# Fitting an antibody to a PemK/MazF family toxin

Let's begin with an arginine. It sits on a loop of our target, a bacterial PemK/MazF family toxin from a type II toxin-antitoxin system, and two loops of the starting antibody Fv converge on it. Every structure here is modelled, so take each effect on binding as a prediction, not a measurement.

Here is the target: MKPGDIILIRFPFSDAISSKKRPALLLQETKLSAGLHLLTVAMITSRIENPHLKGDVLLIDWEGAKLLHPSLVRLAKIATVDHDLAEKVLGSLSDKDLKMVKKNFRLMFHEWI

And here is the starting design: VH: EVQLVESGGGLVQPGGSLRLSCATSGFTIGEYGMSWVRQPPGKALEWLGFILDELDGSTTEYSASVKGRFSISRDNSQSILYLQMNTLRAEDSATYYCARDIDDLNVAEYWGQGTSVTVSS VL: DIVMTQSPSSLAVSAGEKVTMSCKSSQSLLIEKIKVNALAWYQQKPGQSPKLLIYWARMRASGVPDRFTGSGSGTDFTLTINGVQAEDLAVYYCKQWQKGHTFGGGTKLELK

Predicted starting complex, target first:
């Protein structure tokens, strides 16, 4: 898996019995020597009606990315999860959508990059 | 198997309060947006409000007809969704349904069987 | 608020016939960039809770028979039942979620 991939991630909840699978955009994979393997991801949501948050990127080619619903990438909601919570790679962003994500990432984090 | 069961309906006087419960099973209640919808006898469906999943901050929204009088909450440990109804009026008489959205989409897929509320002197 | 108007209010058809019913919104439900419409169709059989049929104007929900199709865009939408069966006796509601959440008044389907 690589940055720009769409990963289906199981998010455990407080009861630790159930989990919901949600797509997320892979931003960074981090492997450390003590067996720590982390994924930094941006949340993807099908809640694409108004209002939108700063850093939201509506995906033009959500079908080509193998998403089940019209979706957006929410760059304001970044999380780090254990690699073991990744179920599979669904697909990847189109070049057009990836370009827009990169552009909006720069705008949102301008003070830092 | 996803199940939703409403309870707490009944007869209440105008100006009174009532809390409806929606017991859920077969899913983790905090993972999904959930809604309350009502239907007066012989009339159309009316959306009342929702609570978003935890990843979207559990934000609530309400229709203008009930905003300020009704509130939605949930108890994730007990897997129960609540509708607190205050300052009840005769026009609030209806069957009340809870519903669970598809994934994180604002579209109700699974519905309970409903609980009846009658507001009458 | 977006007003949803359904027509006709009721209709009666013979089993096996094709049925169409209309849903019109006071404002566009189209999300222009990706050409999808925030419109759903629900079926409510007598004495039962609503059942989701169609969402995003044309996507069938899980387990919904092929005879149900949704079409339209913008402000004009149609639910079509191709070959009506006895179990299709119900009231059909459209619902928008583009701005707020609004159901239409319903179309009651009866068999002759």
């Amino acid at each position: 898996m690589k940055p720009g991939d769409i990963i289906l991630i199981r998010f455990p909840f407080s009861d630790a019995i159930s989990s919901k699978k949600r797509p997320a955009l892979l931003l960074q994979e981090t492997k450390l020597s003590a067996g720590l393997h982390l994924l930094t991801v941006a949340m993807i949501t099908s809640r694409i009606e108004n209002p939108h948050l700063k850093g939201d990127v509506l995906l033009i080619d959500w079908e080509g990315a193998k998403l089940l619903h019209p979706s957006l990438v929410r760059l304001a909601k970044i999380a780090t999860v254990d690699h073991d919570l990744a179920e599979k790679v669904l697909g990847s962003l189109s070049d057009k959508d990836l370009k827009m994500v990169k552009k909006n990432f720069r705008l949102m984090f301008h003070e830092w990059i | 198997e996803v199940q939703l069961v409403e309870s707490g309906g009944g007869l209440v006087q105008p100006g009174g309060s009532l809390r409806l419960s929606c017991a859920t099973s077969g899913f983790t209640i905090g993972e999904y947006g959930m809604s309350w919808v009502r239907q007066p006898p012989g009339k159309a469906l009316e959306w009342l409000g929702f609570i978003l999943d935890e990843l979207d901050g559990s934000t609530t929204e309400y229709s203008a007809s009930v905003k300020g009088r009704f509130s939605i909450s949930r108890d994730n440990s007990q897997s129960i969704l609540y509708l607190q109804m205050n300052t009840l009026r005769a026009e609030d008489s209806a069957t009340y349904y809870c519903a669970r959205d598809i994934d994180d989409l604002n579209v109700a897929e699974y519905w309970g069987q409903g609980t009846s509320v009658t507001v009458s002197s | 608020d977006i007003v949803m108007t359904q027509s006709p209010s009721s209709l009666a058809v013979s089993a096996g016939e094709k049925v169409t019913m209309s849903c019109k919104s006071s404002q566009s439900l189209l999300i222009e960039k990706i050409k999808v419409n925030a419109l759903a169709w629900y079926q409510q059989k007598p004495g039962q809770s609503p059942k989701l049929l169609i969402y995003w104007a044309r996507m069938r929900a899980s387990g919904v028979p092929d005879r149900f199709t949704g079409s339209g865009s913008g402000t004009d939408f149609t639910l079509t039942i191709n070959g009506v069966q006895a179990e299709d006796l119900a009231v059909y509601y459209c619902k928008q979620w583009q701005k707020g959440h609004t159901f239409g008044g319903g179309t009651k389907l009866e068999l002759k």

That arginine is R47. Antibody residues are marked HC for heavy chain or LC for light chain, and unmarked residues belong to the toxin. Numbering is sequential along each chain.

## HC E31Y, HC D56E, HC D104Y and LC W56N

HC E31 lies against F13, S19 and K20. HC D56 forms salt bridges with R47 and K77, HC D104 forms one with R22, and LC W56 covers I48 and P70.

With these four swaps, the binder is expected to bind far less tightly, so we keep the starting design. The mutant cannot be placed reliably on the toxin. Removing two acids from a basic site may hurt, but we can't single out a swap.

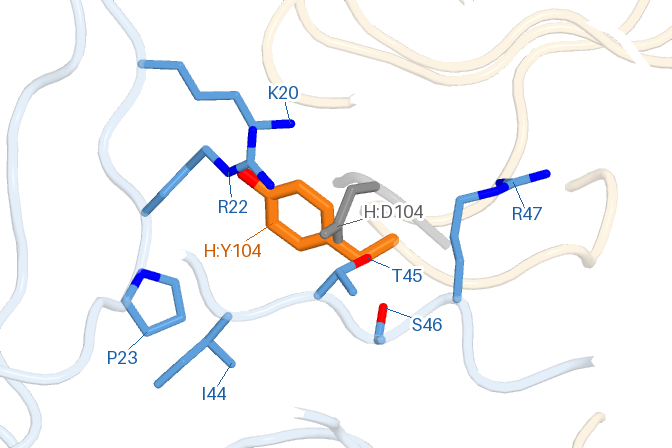
HC D104Y near R22, T45, S46 and R47, with the old side chain gray, the new one orange and toxin residues blue. Dashes in these pictures mark polar contacts in a single prediction; the description keeps to bonds found in a majority of the models.

## HC Y32W and HC D103G

Both positions meet K20: HC Y32 rests against it, while HC D103 hydrogen-bonds to it through the backbone and also bonds to H69.

The prediction for this pair: a much worse binder, which we drop. No trustworthy complex emerges, though glycine might make CDR-H3 too flexible.

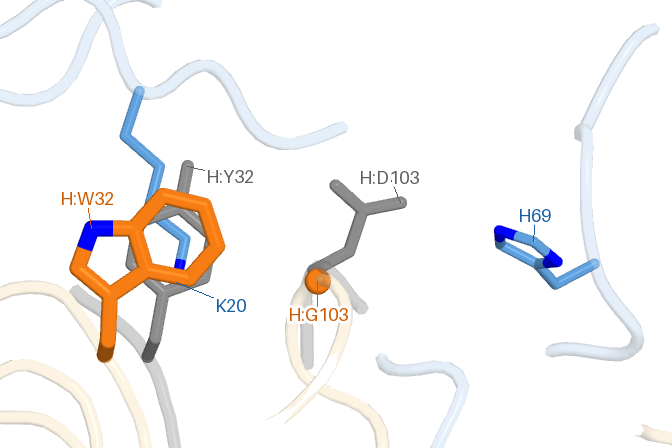
HC D103G and HC Y32W beside K20 and H69.

## HC G30R

HC G30, in CDR-H1, only grazes F13.

This swap is expected to improve binding, and we carry it forward. The arginine lies against F13 and forms a salt bridge with D15. It probably helps by offering both a long hydrocarbon stem for the ring and a positive tip for the acid.

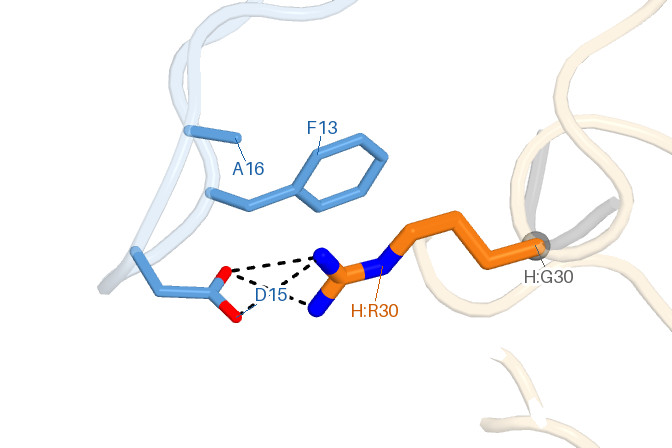
HC G30R beside F13, D15 and A16.

## HC Y32W and HC L105V

HC Y32 leans on K20, and HC L105, in CDR-H3, touches S46.

This mutant's predicted grip is tighter than before, making it the best design so far. Tryptophan stays on K20, valine meets H69, and HC D103 gains a salt bridge to K20. Either swap could be responsible, but the result suggests that glycine was the trouble in the earlier pair.

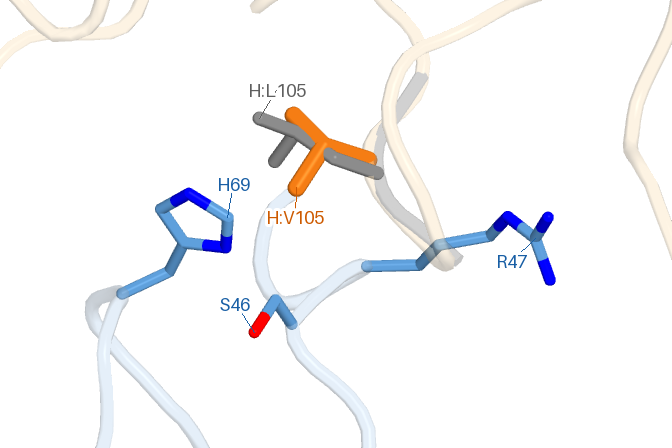
HC L105V among S46, R47 and H69.

## LC M59R

LC M59, in CDR-L2, rests on W62 and P70.

With arginine here, the binder is expected to bind about as tightly, so methionine stays. Arginine hydrogen-bonds to H69 and the L68 backbone, while LC Y55 loses its bond to H69. The gains and losses seem to cancel.

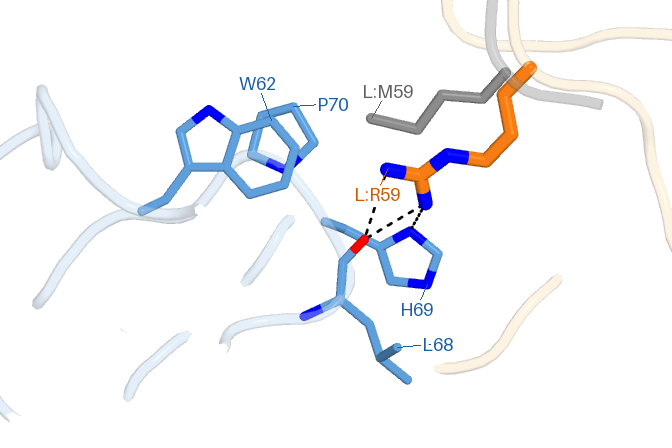
LC M59R near W62, L68, H69 and P70.

## HC L55V, HC D56Q, HC V105Y and LC W56S

In CDR-H2, HC L55 nestles against F11, F13 and M43, and HC D56 pairs with R47 and K77. HC V105 touches H69, and LC W56 covers I48 and P70.

The computed result: a far worse binder, which we discard. Glutamine bonds to T45 but forms neither salt bridge, and serine scarcely reaches P70. Those losses plausibly outweigh the packing that valine and tyrosine supply.

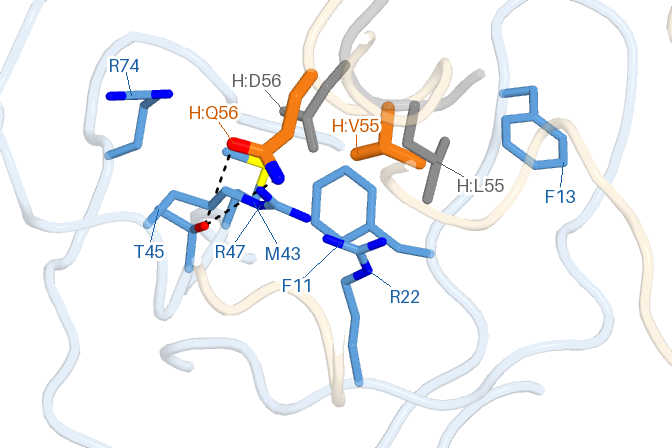
HC L55V and HC D56Q near F11, F13, R22, M43 and T45.

## HC L52I, HC L55Y, HC V105I and LC W97I

HC L52 touches R47, HC L55 the patch around F11, and HC V105 the H69 side chain. LC W97 hydrogen-bonds to E49.

These swaps are expected to weaken binding, and we keep none. The isoleucines retain their positions' packing partners, and tyrosine bonds to the P23 backbone. The likely costs are the lost E49 hydrogen bond and broken salt bridges to K20 and K77.

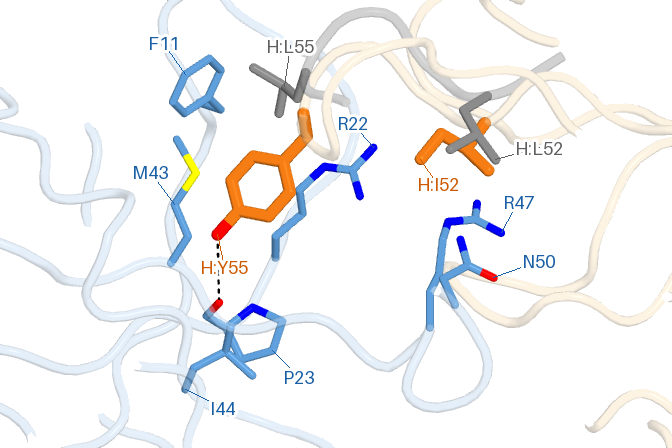
HC L55Y and HC L52I near F11, R22, P23, M43 and R47.

## HC R30G, HC W32Y, HC I102L and HC V105L

HC R30 holds F13 and D15, HC W32 meets K20, and HC V105 sits on H69, which HC I102 just brushes. Three of these swaps restore starting residues.

The modelled grip is looser than before, so the best design so far stands. Glycine and HC L102 make no lasting contact, while HC L105 touches S46 and H69. Giving up the D15 and K20 salt bridges probably contributes.

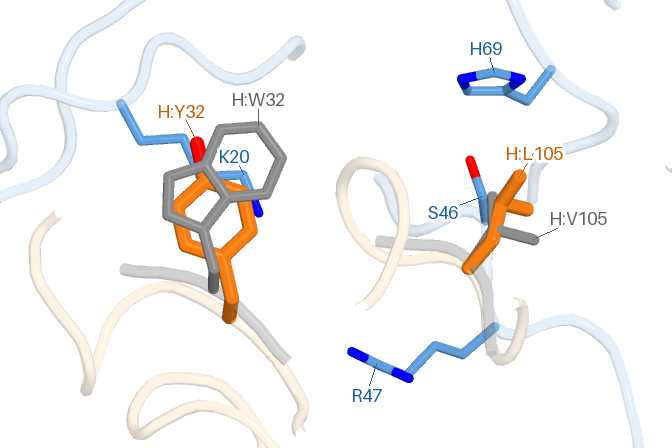
HC V105L and HC W32Y with K20, S46, R47 and H69.

## HC L55M, HC A108H, LC A38L and LC M59R

HC L55 contacts F11, F13 and M43, and LC M59 contacts W62 and P70. Neither alanine steadily touches the toxin.

With these swaps, the binder is expected to bind more tightly, and all four go forward. HC M55 lies on F11 and R22, LC L38 reaches E49, and LC R59 bonds to L68 and H69. HC H108 makes no lasting contact. Meanwhile, HC D103 trades its K20 salt bridge for H69 contacts, so that bridge appears dispensable. Since LC M59R alone changed little, the gain probably involves the other swaps.

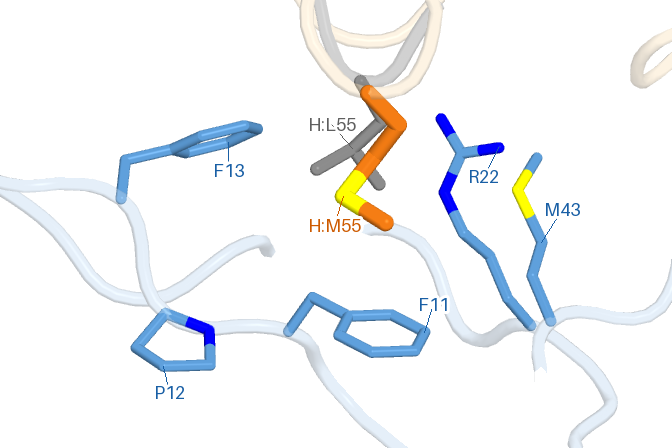
HC L55M among F11, F13, R22 and M43.

## LC R58S

LC R58 sits in CDR-L2 without a steady partner on the toxin.

The prediction for serine: essentially no change in binding, so arginine stays. Serine finds no partner either, which presumably explains the tie.

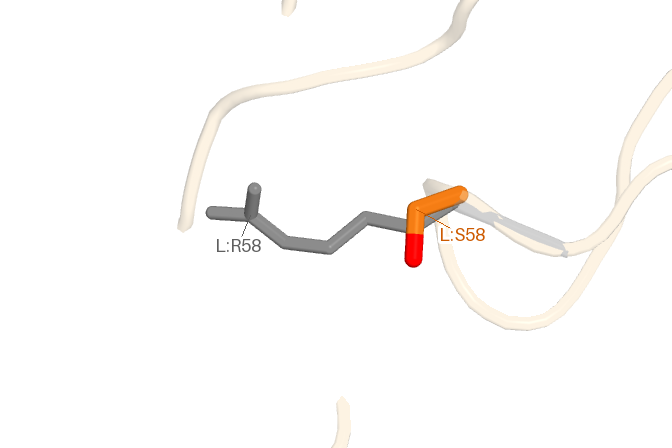
LC R58S, with no toxin residue close enough to draw.

## HC R30K

HC R30 lies on F13 and pairs with D15.

This swap is expected to leave binding much as it is, and we keep arginine. Lysine reproduces both contacts, suggesting that length and positive charge are what count.

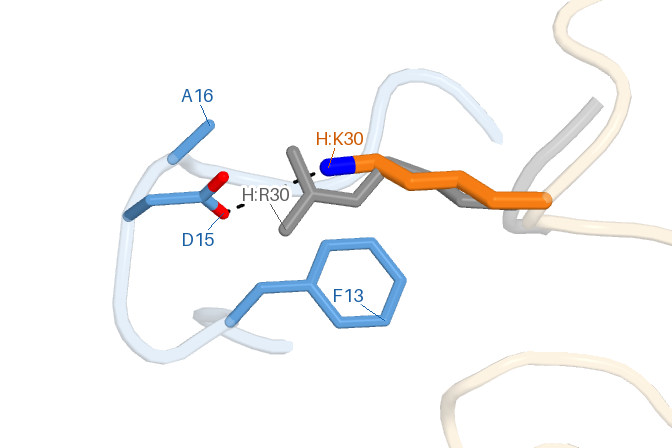
HC R30K beside F13, D15 and A16.

## HC E31L, HC D56Y, LC K33I and LC W56E

HC E31 now hydrogen-bonds along S18, S19 and K20, and HC D56 bridges R47 and K77. LC K33 touches L58 and I60, and LC W56 covers I48 and P70.

The predicted grip is far looser than before, so we drop this mutant. Isoleucine preserves the packing, and tyrosine bonds to R22 and T45. But leucine sheds most of its position's hydrogen bonds, both salt bridges vanish, and glutamate misses I48. These losses probably add up.

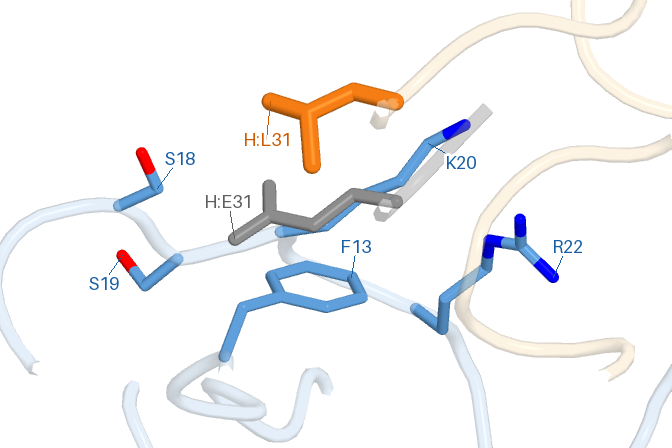
HC E31L against F13, S18, S19, K20 and R22.

## HC N106P

HC N106, in CDR-H3, hydrogen-bonds to R47 and E49.

With proline, the binder is expected to bind roughly as tightly, and asparagine stays. Proline only skims E49, while LC W97 gains packing there. Perhaps the lost hydrogen bonds are worth little more than bonds to water.

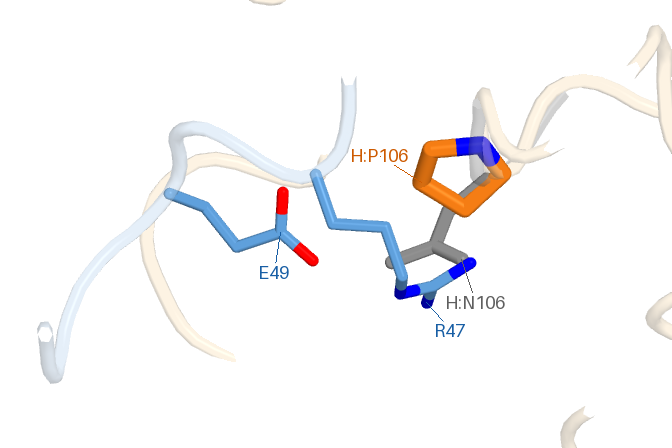
HC N106P beside R47 and E49.

## HC T28Y, HC M55E, HC D56Y and HC N106H

HC T28 bonds to S19, and HC M55 rests on F11 and R22. HC D56 pairs with R47 and K77, and HC N106 bonds to R47 and E49.

This set is expected to weaken binding, so we leave it. Glutamate gains a salt bridge to R22, and histidine keeps the E49 bond. However, HC Y28 merely touches S19, and HC Y56 exchanges its salt bridges for T45 contacts, possibly a poor trade.

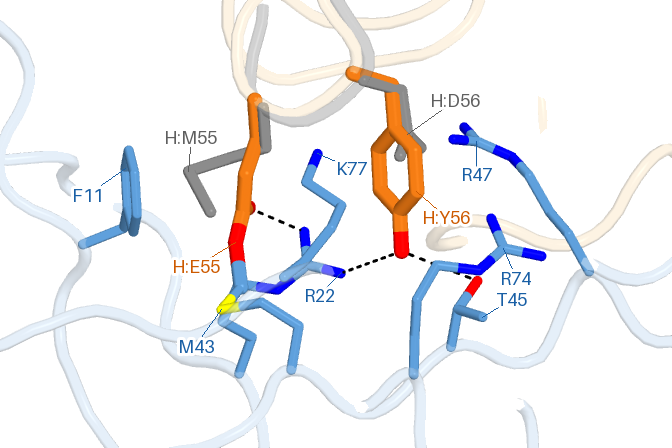
HC M55E and HC D56Y near F11, R22, T45, R47 and K77.

## HC D53E

HC D53, in CDR-H2, forms a salt bridge with R22.

The computed result: no real change in binding, so we keep aspartate. The longer glutamate pairs with R47 instead, apparently an even exchange.

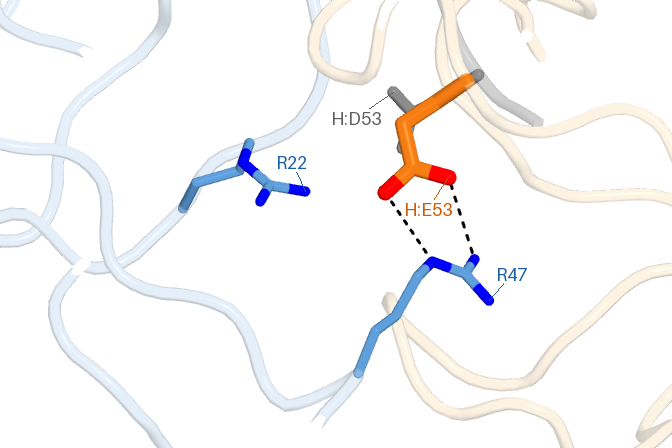
HC D53E with R22 and R47.

## What this toxin wants from a binder

The overall best design carries HC G30R, HC Y32W, HC L55M, HC L105V, HC A108H, LC A38L and LC M59R. It is predicted to bind far better than the start, with a confidently modelled interface.

Here is its sequence: VH: EVQLVESGGGLVQPGGSLRLSCATSGFTIREWGMSWVRQPPGKALEWLGFILDEMDGSTTEYSASVKGRFSISRDNSQSILYLQMNTLRAEDSATYYCARDIDDVNVHEYWGQGTSVTVSS VL: DIVMTQSPSSLAVSAGEKVTMSCKSSQSLLIEKIKVNLLAWYQQKPGQSPKLLIYWARRRASGVPDRFTGSGSGTDFTLTINGVQAEDLAVYYCKQWQKGHTFGGGTKLELK

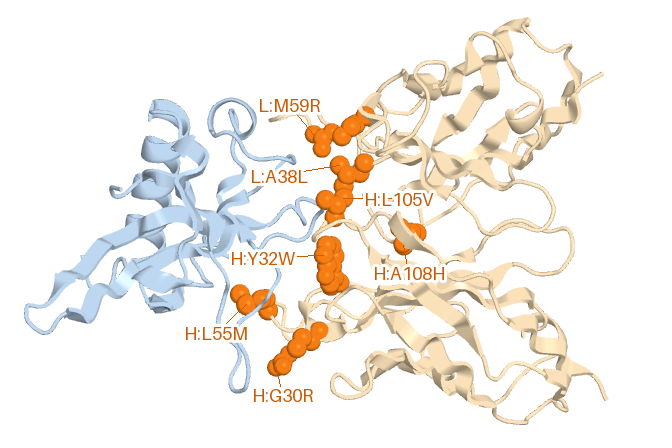
The final complex, with the toxin pale blue, the antibody pale orange and side chains that differ from the start as orange spheres.

The predictions favor acids facing the toxin's basic and polar center: HC D53 at R22, HC D56 at R47 and K77, HC E31 along S18 to K20, and HC D104 along T45 to R47. At HC 30 they favor arginine or lysine, spanning F13 and D15. That position gives the only gain traced to a single swap.

Around this center they favor packing: tryptophan at HC 32 on K20, methionine at HC 55 on F11, valine at HC 105 on H69, leucine at LC 38 on E49, and tryptophan at LC 56 over I48 and P70. HC 53, HC 106, LC 58 and LC 59 tolerate the single swaps tried.

They disfavor glycine at HC 103, small or polar replacements for LC W56, and replacing HC E31, HC D56 or HC D104. Those warnings come from combined swaps, so each position's share remains uncertain.